The target was a helicase from Gallibacterium.

Target sequence: MFWSDEEDVISHQYAYFSIKGVQYIIDFSSDPDLIANFTELDSRICEIVAGHHSYTVKFAVREYYEDHHNNKYLFDAPEDHNFGRKDIQQLKEFLEKFLYEHFKQYQVECYCFIAERDSLNRMYRKMCKRRHLLLADFEPIYGLGNEQNCFIIKTPLYKER

Starting antibody Fv, with each chain numbered sequentially: VH: QVQLVQSGAEVKKPGSSVKVSCKASGGTYRYQPIHWVRQAPGQGLEWIGRIFIGYGKANYNQKFKGRATITADKSTSTAYMELSSLRSEDTAVYYCARTDFFTASTLYYWGQGTLVTVSS VL: QIQLTQSPSSLSASVGDRVTITCSASSSRRYKYWYQQKPGKAPKAWIYYTSKLESGVPSRFSGSGSGTDYTLTISSLQPEDFATYYCQQTYGGLFTFGGGTKVEIK

Backbone model:
Amino acid sequence: MFWSDEEDVISHQYAYFSIKGVQYIIDFSSDPDLIANFTELDSRICEIVAGHHSYTVKFAVREYYEDHHNNKYLFDAPEDHNFGRKDIQQLKEFLEKFLYEHFKQYQVECYCFIAERDSLNRMYRKMCKRRHLLLADFEPIYGLGNEQNCFIIKTPLYKER
Amino acid sequence: QVQLVQSGAEVKKPGSSVKVSCKASGGTYRYQPIHWVRQAPGQGLEWIGRIFIGYGKANYNQKFKGRATITADKSTSTAYMELSSLRSEDTAVYYCARTDFFTASTLYYWGQGTLVTVSS
Amino acid sequence: QIQLTQSPSSLSASVGDRVTITCSASSSRRYKYWYQQKPGKAPKAWIYYTSKLESGVPSRFSGSGSGTDYTLTISSLQPEDFATYYCQQTYGGLFTFGGGTKVEIK
């Protein structure tokens, strides 16, 4: 279930989830200026997303997101937490489930991500290679951007040209 | 903590050029643009342009195309704005600024400003 | 090119007054962003996505609007609210600021 800001200009949806007592937010935005920032990072991104219904996707620890609107702690691991393999697997499952549920509801053709840290980049690449069954028909494209940390997921609604 | 630290004030003659620097530190700066905004004394804010430091691509307000050059040094995390053919009307405080990660449009972090005075 | 027209350019008001500042865009369907600026200081982000208050902004501030016409309202003006307010928008990576509205003590 997504919370939505009912703005008349830009569609914006978010959801919360918890792992081991840490609350996260996942945020989906159709803001065309956020998409434009991705296309400025790599011209191949422009070729892929141009003319397609596209969303940016970001997640963070909810407290870091809500307190500051700043980048200092946004993608940091939660403090004082001992996340193990099971917790990371649960995180991956939440991210993939929310992506699929958002796709079903909003009929999106492209999702765009950026990994702000090397560890997130490695996690996202592994997720692209070993996708949840729900995302079997989705096509991930990775290695985009100057630092090869930008990702696009084409959904089954994407029309090739 | 995100910080934007600018170079010091400058006094320039008409017809010359000025280059203002903005060093970014703290937070995630490589994937969000650095913006340049100026404010003449007693006047409003005027956007000059932006640069993605990691990509090196700049976008400009059309008013400044041909006079402004925005560049970056990725190794020092520093953006530069150079304005040529200076006139007295270019006297202003020049700010660098950046967005937060979740919006493309809110300039959340601002440098301290650099006063550029153009006089003969 | 998008143009933003703020009105009034200045106003004088007393503590406790309701103040409304308008921002009209030459084109529609973009969020508006508002900044507060005090003399000698850089602007501060104040309102984002037309109506959302930045952290630390008092609840007496509100933003609204749609289409081409947007407002910033202060329900009961306080001494610390005397400042200049700017609206701003982004379109295709290009930023546009309104001309500003200076709110002065009467």
């Amino acid at each position: 279930m997504f919370w939505s800001d009912e703005e008349d200009v830009i569609s914006h949806q978010y959801a919360y989830f918890s792992i081991k007592g840490v609350q996260y937010i996942i945020d989906f935005s159709s803001d065309p200026d956020l998409i434009a920032n991705f296309t400025e990072l790599d011209s191949r991104i422009c070729e892929i997303v141009a003319g397609h219904h596209s969303y940016t996707v970001k997640f963070a620890v909810r407290e870091y997101y809500e307190d500051h609107h700043n980048n200092k702690y946004l993608f940091d691991a939660p403090e004082d937490h001992n996340f193990g393999r099971k917790d990371i697997q649960q995180l991956k499952e939440f991210l993939e489930k929310f992506l699929y549920e958002h796709f079903k509801q909003y009929q999106v053709e492209c999702y765009c991500f950026i990994a702000e840290r090397d560890s997130l980049n490695r996690m996202y690449r592994k997720m692209c290679k070993r996708r949840h069954l729900l995302l079997a028909d989705f096509e991930p494209i990775y290695g985009l951007g100057n630092e090869q940390n930008c990702f696009i997921i084409k959904t089954p609604l994407y029309k090739e040209r | 903590q995100v910080q934007l630290v600018q170079s010091g004030a400058e006094v320039k003659k008409p017809g010359s050029s000025v280059k203002v620097s903005c060093k970014a530190s703290g937070g995630t700066y490589r994937y969000q643009p650095i913006h340049w905004v100026r404010q003449a004394p007693g006047q409003g804010l005027e956007w000059i342009g932006r640069i993605f430091i990691g990509y090196g691509k700049a976008n400009y307000n059309q008013k400044f195309k041909g006079r402004a050059t925005i560049t970056a040094d990725k190794s020092t995390s520093t953006a530069y704005m150079e304005l040529s053919s200076l006139r007295s009307e270019d006297t202003a405080v020049y700010y660098c600024a950046r967005t937060d990660f979740f919006t493309a449009s809110t300039l959340y972090y601002w440098g301290q400003g650099t006063l550029v005075t153009v006089s003969s | 090119q998008i143009q933003l027209t703020q009105s009034p350019s200045s106003l004088s008001a007393s503590v406790g007054d309701r103040v409304t500042i308008t921002c009209s865009a030459s084109s529609s369907r973009r969020y508006k962003y508002w900044y507060q600026q005090k003399p000698g200081k850089a602007p501060k982000a104040w309102i984002y996505y037309t109506s959302k208050l930045e952290s630390g902004v008092p609840s007496r501030f509100s933003g609204s609007g749609s289409g081409t016409d947007y407002t910033l309202t202060i329900s009961s003006l306080q001494p610390e609210d005397f400042a200049t307010y700017y609206c701003q928008q982004t379109y295709g990576g290009l930023f546009t600021f309104g001309g500003g509205t200076k709110v002065e003590i009467k």

All structures and outcomes described here were computed, and none was measured in an experiment.

## Round 1: heavy-chain Y109N

Heavy-chain Y109N, in CDR-H3, left predicted affinity about the same and was not kept. The tyrosine had only grazed target H69 and N71, whereas asparagine hydrogen-bonded to the H69 backbone. Heavy-chain T28 and F101 lost their packing against target E116, which may have offset the gain.

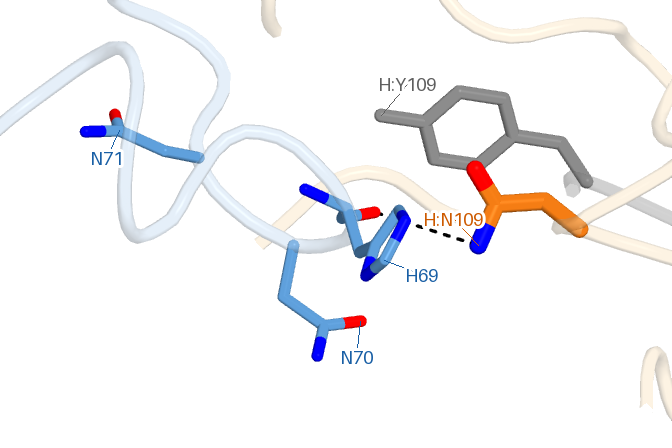
Heavy-chain Y109N near target H69, N70 and N71, with the old side chain in gray, the new one in orange and target residues in blue. The close-ups each come from a single predicted structure, whose polar contacts are dashed; some don't hold up in repeat predictions, and the text doesn't count them.

## Round 2: heavy-chain K57E

With heavy-chain K57E, in CDR-H2, predicted affinity fell, and the starting design stayed in place. Lysine had rested against target E40. The variant could not be placed on the target reliably, so repulsion between the glutamates was only a plausible explanation.

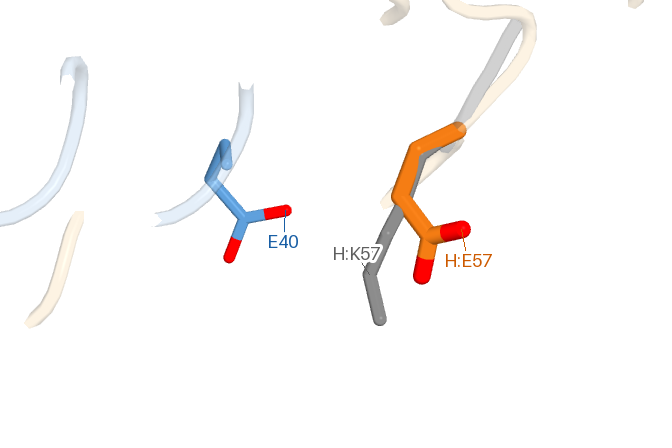
Heavy-chain K57E beside target E40, with the variant laid onto the earlier design's pose.

## Round 3: heavy-chain Y31F, Q32Y, F101W and A104S

Heavy-chain Y31F and Q32Y in CDR-H1, with F101W and A104S in CDR-H3, gave a poorer predicted binder and were dropped. Beforehand, heavy-chain Y31 had hydrogen-bonded to target E147 and N149, while its neighbor Q32 had no stable partner. Heavy-chain F101 had lain against target K58, F75, I114 and E116, and heavy-chain A104 against target D33 and L34. The variant's binding geometry was uncertain, and no single edit could be blamed.

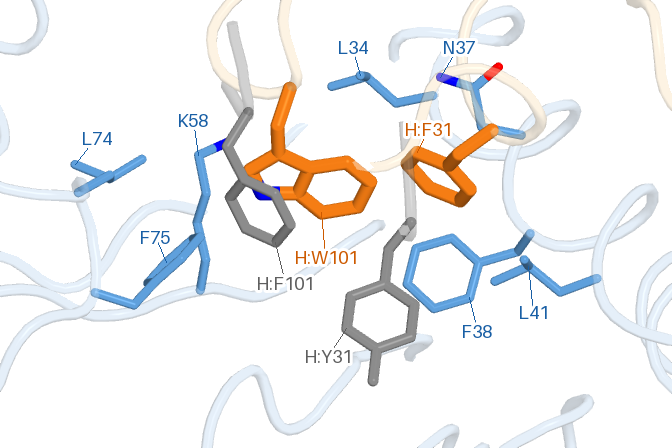
Heavy-chain F101W and Y31F with target L34, N37, F38, L41, K58, L74 and F75.

## Round 4: light-chain G93T

Light-chain G93T, in CDR-L3, ranked far higher and became the best design so far. Glycine had offered a backbone hydrogen bond to target D33, whereas threonine packed against target E40. The added side chain probably supplied contact surface and may have stiffened the loop, although some heavy-chain contacts were lost.

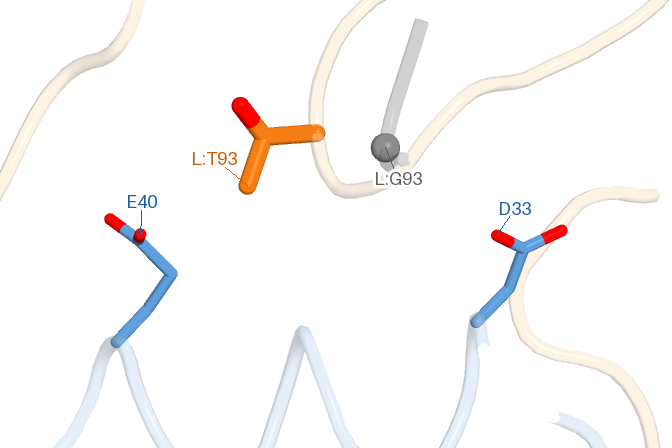
Light-chain G93T with target D33 and E40.

## Round 5: heavy-chain F101W, A104S and Y108A, light-chain G92S

Combining heavy-chain F101W, A104S and Y108A with light-chain G92S left the ranking essentially unchanged, and none was retained. In CDR-H3, tryptophan kept the contacts with target K58 and F75 and also reached Y65 and L74. However, serine held target L34 without D33, and alanine gave up target H69. In CDR-L3, the edited residue lost its backbone hydrogen bond to target D33. These gains and losses may have cancelled.

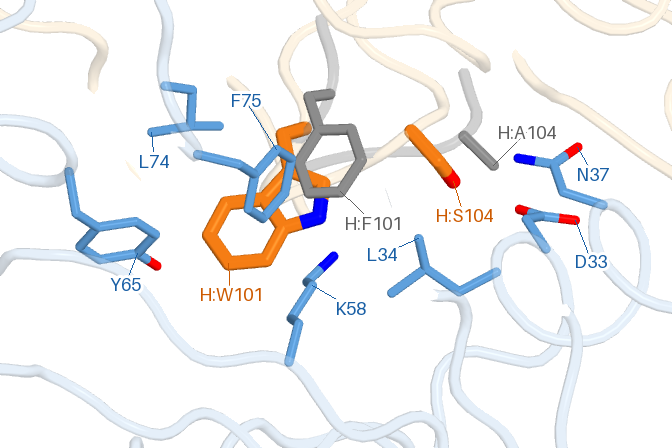
Heavy-chain F101W and A104S with target D33, L34, N37, K58, Y65, L74 and F75.

## Round 6: heavy-chain D100H, F101D and A104T, light-chain Y31S

Heavy-chain D100H, F101D and A104T, together with light-chain Y31S, raised predicted affinity sharply, and all were carried forward. The antibody shifted on the target. Heavy-chain H100 hydrogen-bonded to target H68, which the aspartate had only brushed, and lay against target L74. Heavy-chain D101 formed a salt bridge with target K58 despite sitting near the like-charged target E116. Heavy-chain T104 exchanged alanine's contacts with target D33 and L34 for a hydrogen bond to the same lysine.

In CDR-L1, serine hydrogen-bonded to target E7, replacing the tyrosine's contacts with target D8 and I10. Giving target K58 charged and polar partners was a likely benefit, but this round could not apportion the credit.

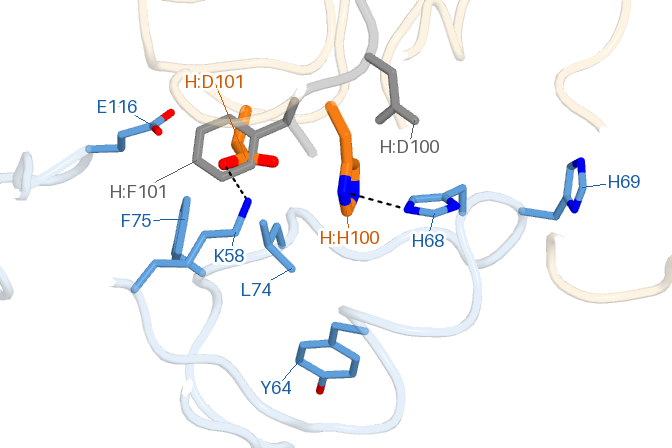
Heavy-chain F101D and D100H with target K58, Y64, H68, H69, L74, F75 and E116.

## Round 7: light-chain Y91G

Light-chain Y91G, in CDR-L3, ranked about level with the best design so far and was not adopted. Both residues made only marginal contact with target D33, suggesting that the ring contributed little.

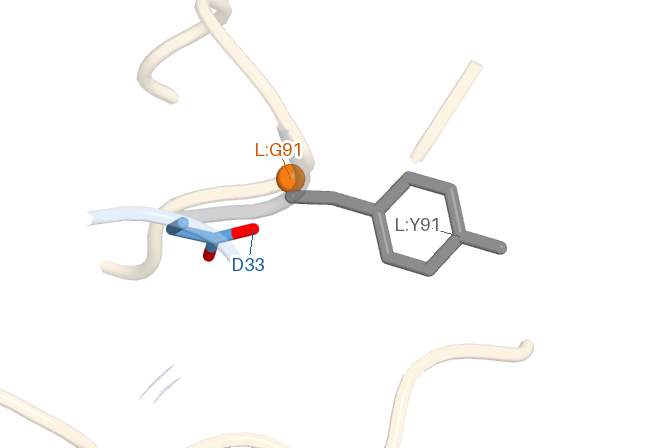
Light-chain Y91G beside target D33.

## Round 8: light-chain S31Y

Light-chain S31Y, which restored the original CDR-L1 residue, was a far poorer predicted binder, so serine stayed. Tyrosine lay against target E7, I10 and D31 but lacked serine's hydrogen bonding to E7. Heavy-chain T103 and T104 also lost their respective contacts with target T56 and K58. The reversal showed that this part of round 6 mattered, perhaps because a bulky ring here disturbed the seating of CDR-H3.

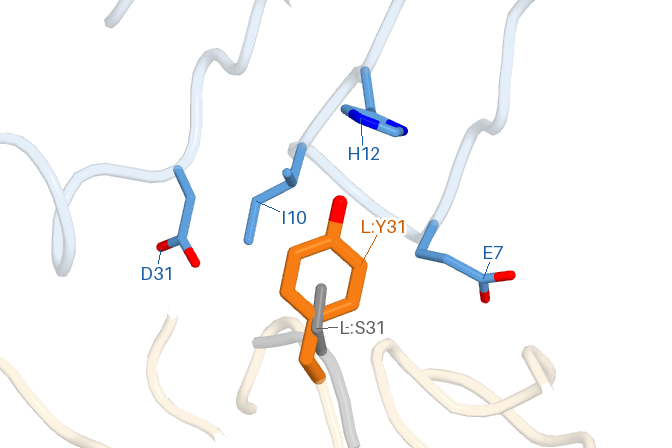
Light-chain S31Y with target E7, I10, H12 and D31.

## Round 9: heavy-chain Y31L

Predicted affinity hardly moved with heavy-chain Y31L, in CDR-H1, and tyrosine was retained. Leucine gave up a hydrogen bond to target E147 and packing against E147 and N149, and leaned on target E116 instead. The position apparently tolerated this exchange of partners.

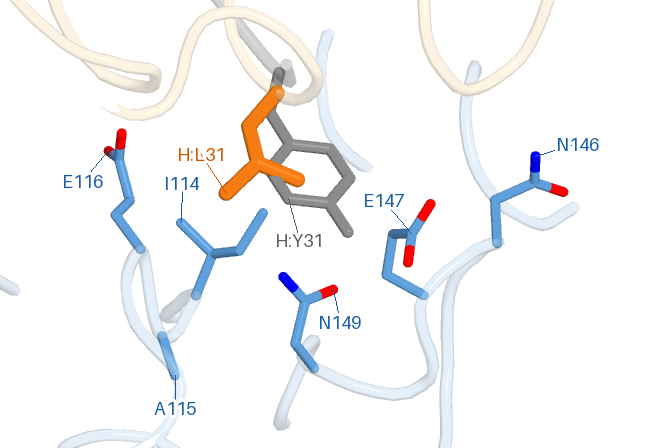
Heavy-chain Y31L with target I114, A115, E116, N146, E147 and N149.

## Round 10: light-chain Y48L

The framework edit light-chain Y48L underperformed in silico and was discarded. Neither residue made a stable contact with the target, so direct contacts did not explain the result. Light-chain K52 lost its packing against target D5, hinting at an indirect effect on CDR-L2.

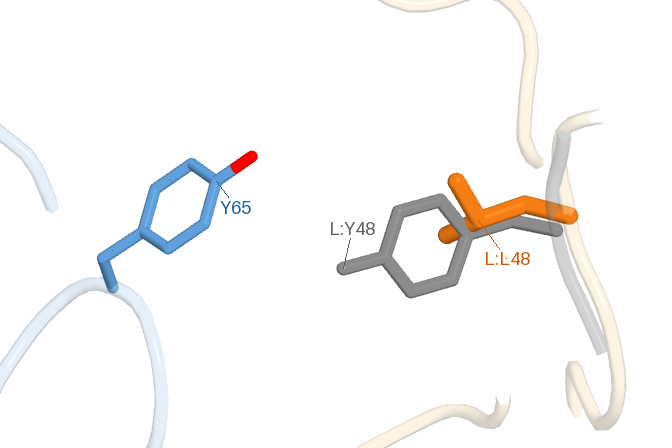
Light-chain Y48L with target Y65.

## Round 11: heavy-chain D101N

Heavy-chain D101N, in CDR-H3, lowered predicted affinity steeply and was rejected. Asparagine still touched target L74 but lost the salt bridge to K58 and the packing against K58 and F75. Neighboring heavy-chain F102 also lost its backbone hydrogen bonds to target N37 and E116. Because asparagine is close to aspartate in size, the result pointed to the negative charge, whose pairing with the lysine seemed to outweigh any repulsion from target E116.

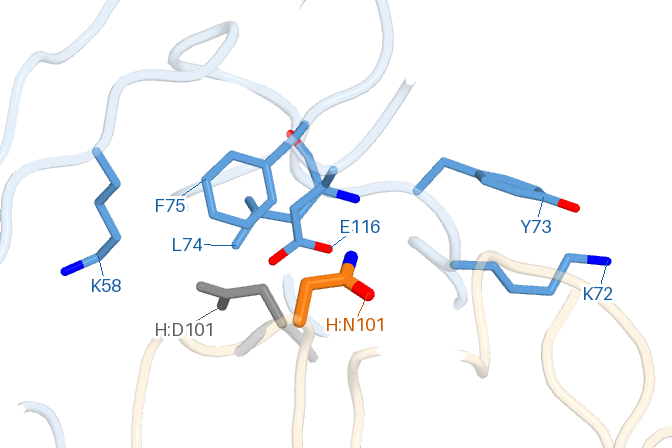
Heavy-chain D101N with target K58, K72, Y73, L74, F75 and E116.

## Round 12: heavy-chain Y29F

Heavy-chain Y29F, in CDR-H1, was a comparable predicted binder and was not kept. Neither ring engaged the target consistently. The salt bridge from light-chain R29 to target D8 disappeared without evident cost, as it had in round 9, suggesting that it was dispensable.

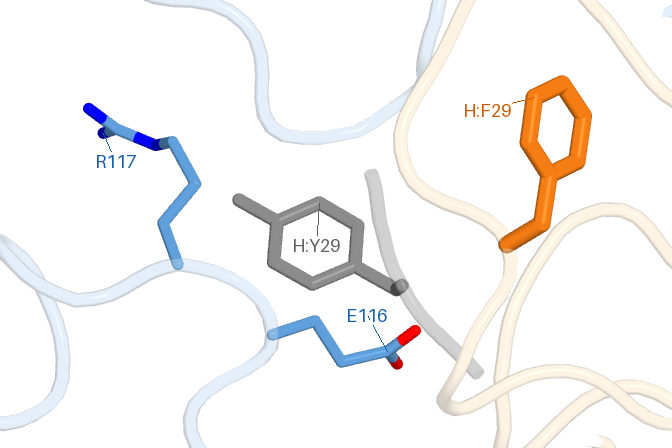
Heavy-chain Y29F with target E116 and R117.

## Round 13: heavy-chain F102P

Heavy-chain F102P, in CDR-H3, ranked far lower, and phenylalanine remained. Its ring had nestled among target N37, F38, L41 and I114, whereas proline packed against only L41 and I114. Proline has no backbone amide hydrogen, and the backbone hydrogen bond to target E116 vanished, although that to N37 survived. Heavy-chain D101 also lost its salt bridge to target K58, so the edit probably both reduced hydrophobic contact and distorted the loop.

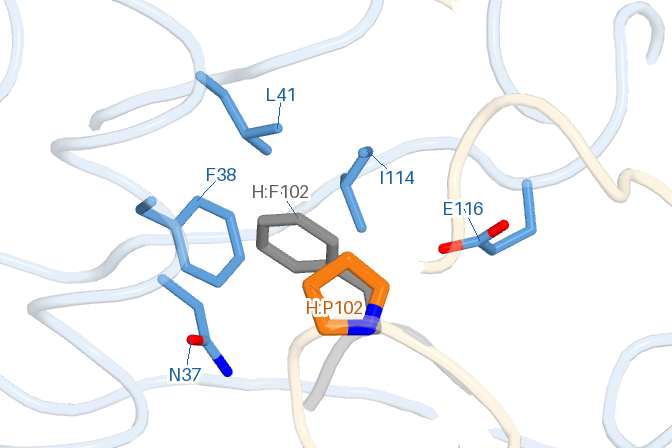
Heavy-chain F102P with target N37, F38, L41, I114 and E116.

## Round 14: heavy-chain D101W

Predicted affinity was much lower with heavy-chain D101W, which was discarded. Tryptophan lay against target K58, Y65, L74 and F75 but could not form the salt bridge. The antibody shifted, and heavy-chain Q32 lost its hydrogen bond to target E116. Tryptophan had been tolerated among the edits of round 5, but there it replaced phenylalanine and had no charge pair to break.

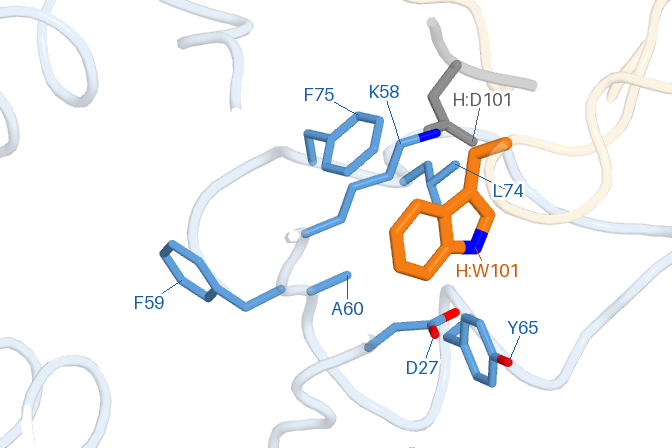
Heavy-chain D101W with target D27, K58, F59, A60, Y65, L74 and F75.

## Round 15: heavy-chain D101E and Y109S, light-chain S55K and G92A

Heavy-chain D101E and Y109S, with light-chain S55K and G92A, underperformed heavily in silico and were all dropped. Glutamate kept the negative charge yet lost the contacts with target K58, L74 and F75, while staying near target E116. Heavy-chain S109 lost the tyrosine's faint contact with target H68. Light-chain K55, in CDR-L2, gained a salt bridge to target D67, and light-chain A92 preserved the backbone hydrogen bond to target D33. Glutamate's extra length was the likeliest cause, although that edit was not tested alone.

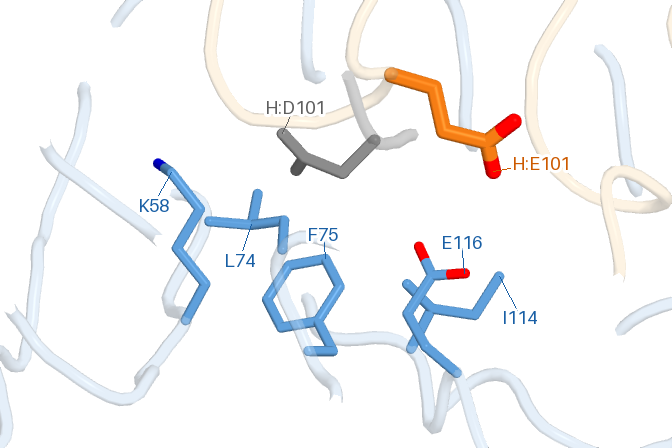
Heavy-chain D101E with target K58, L74, F75, I114 and E116.

## Round 16: heavy-chain S105I

Heavy-chain S105I, in CDR-H3, outperformed the best design so far in silico and was kept. Serine had scarcely reached target L34, whereas isoleucine settled against it, as did heavy-chain T103. The larger, nonpolar side chain probably covered this helical leucine more effectively.

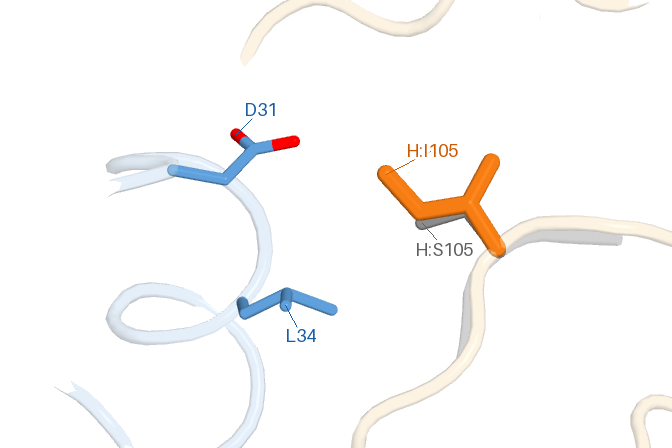
Heavy-chain S105I with target D31 and L34.

## The final design and what the predictions favored

The round 16 design was the best overall and a far better predicted binder than the start. It carried heavy-chain D100H, F101D, A104T and S105I, and light-chain Y31S and G93T.

Final sequence: VH: QVQLVQSGAEVKKPGSSVKVSCKASGGTYRYQPIHWVRQAPGQGLEWIGRIFIGYGKANYNQKFKGRATITADKSTSTAYMELSSLRSEDTAVYYCARTHDFTTITLYYWGQGTLVTVSS VL: QIQLTQSPSSLSASVGDRVTITCSASSSRRSKYWYQQKPGKAPKAWIYYTSKLESGVPSRFSGSGSGTDYTLTISSLQPEDFATYYCQQTYGTLFTFGGGTKVEIK

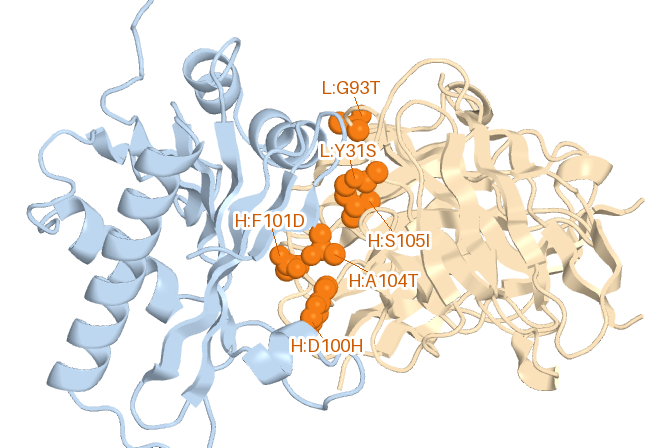
The whole final complex, with the target in pale blue, the binder in pale orange and side chains that differ from the start as orange spheres.

The predictions favored an interface centered on heavy-chain CDR-H3: aspartate at 101 to pair with target K58, phenylalanine at 102 against target F38, L41 and I114, and a hydrophobic residue at 105 against target L34. Heavy-chain T103 and T104 hydrogen-bonded to target K58, and heavy-chain H100 met target H68, although none was tested alone. On the light chain, the predictions favored threonine at 93 against target E40 and serine at 31. That serine's bonding to target E7 was absent from the final model, so its small size may have mattered more.

The changes to avoid were replacing heavy-chain D101 with a neutral residue or probably a longer acid, proline at heavy-chain 102, glutamate at heavy-chain 57, tyrosine at light-chain 31 and leucine at light-chain 48.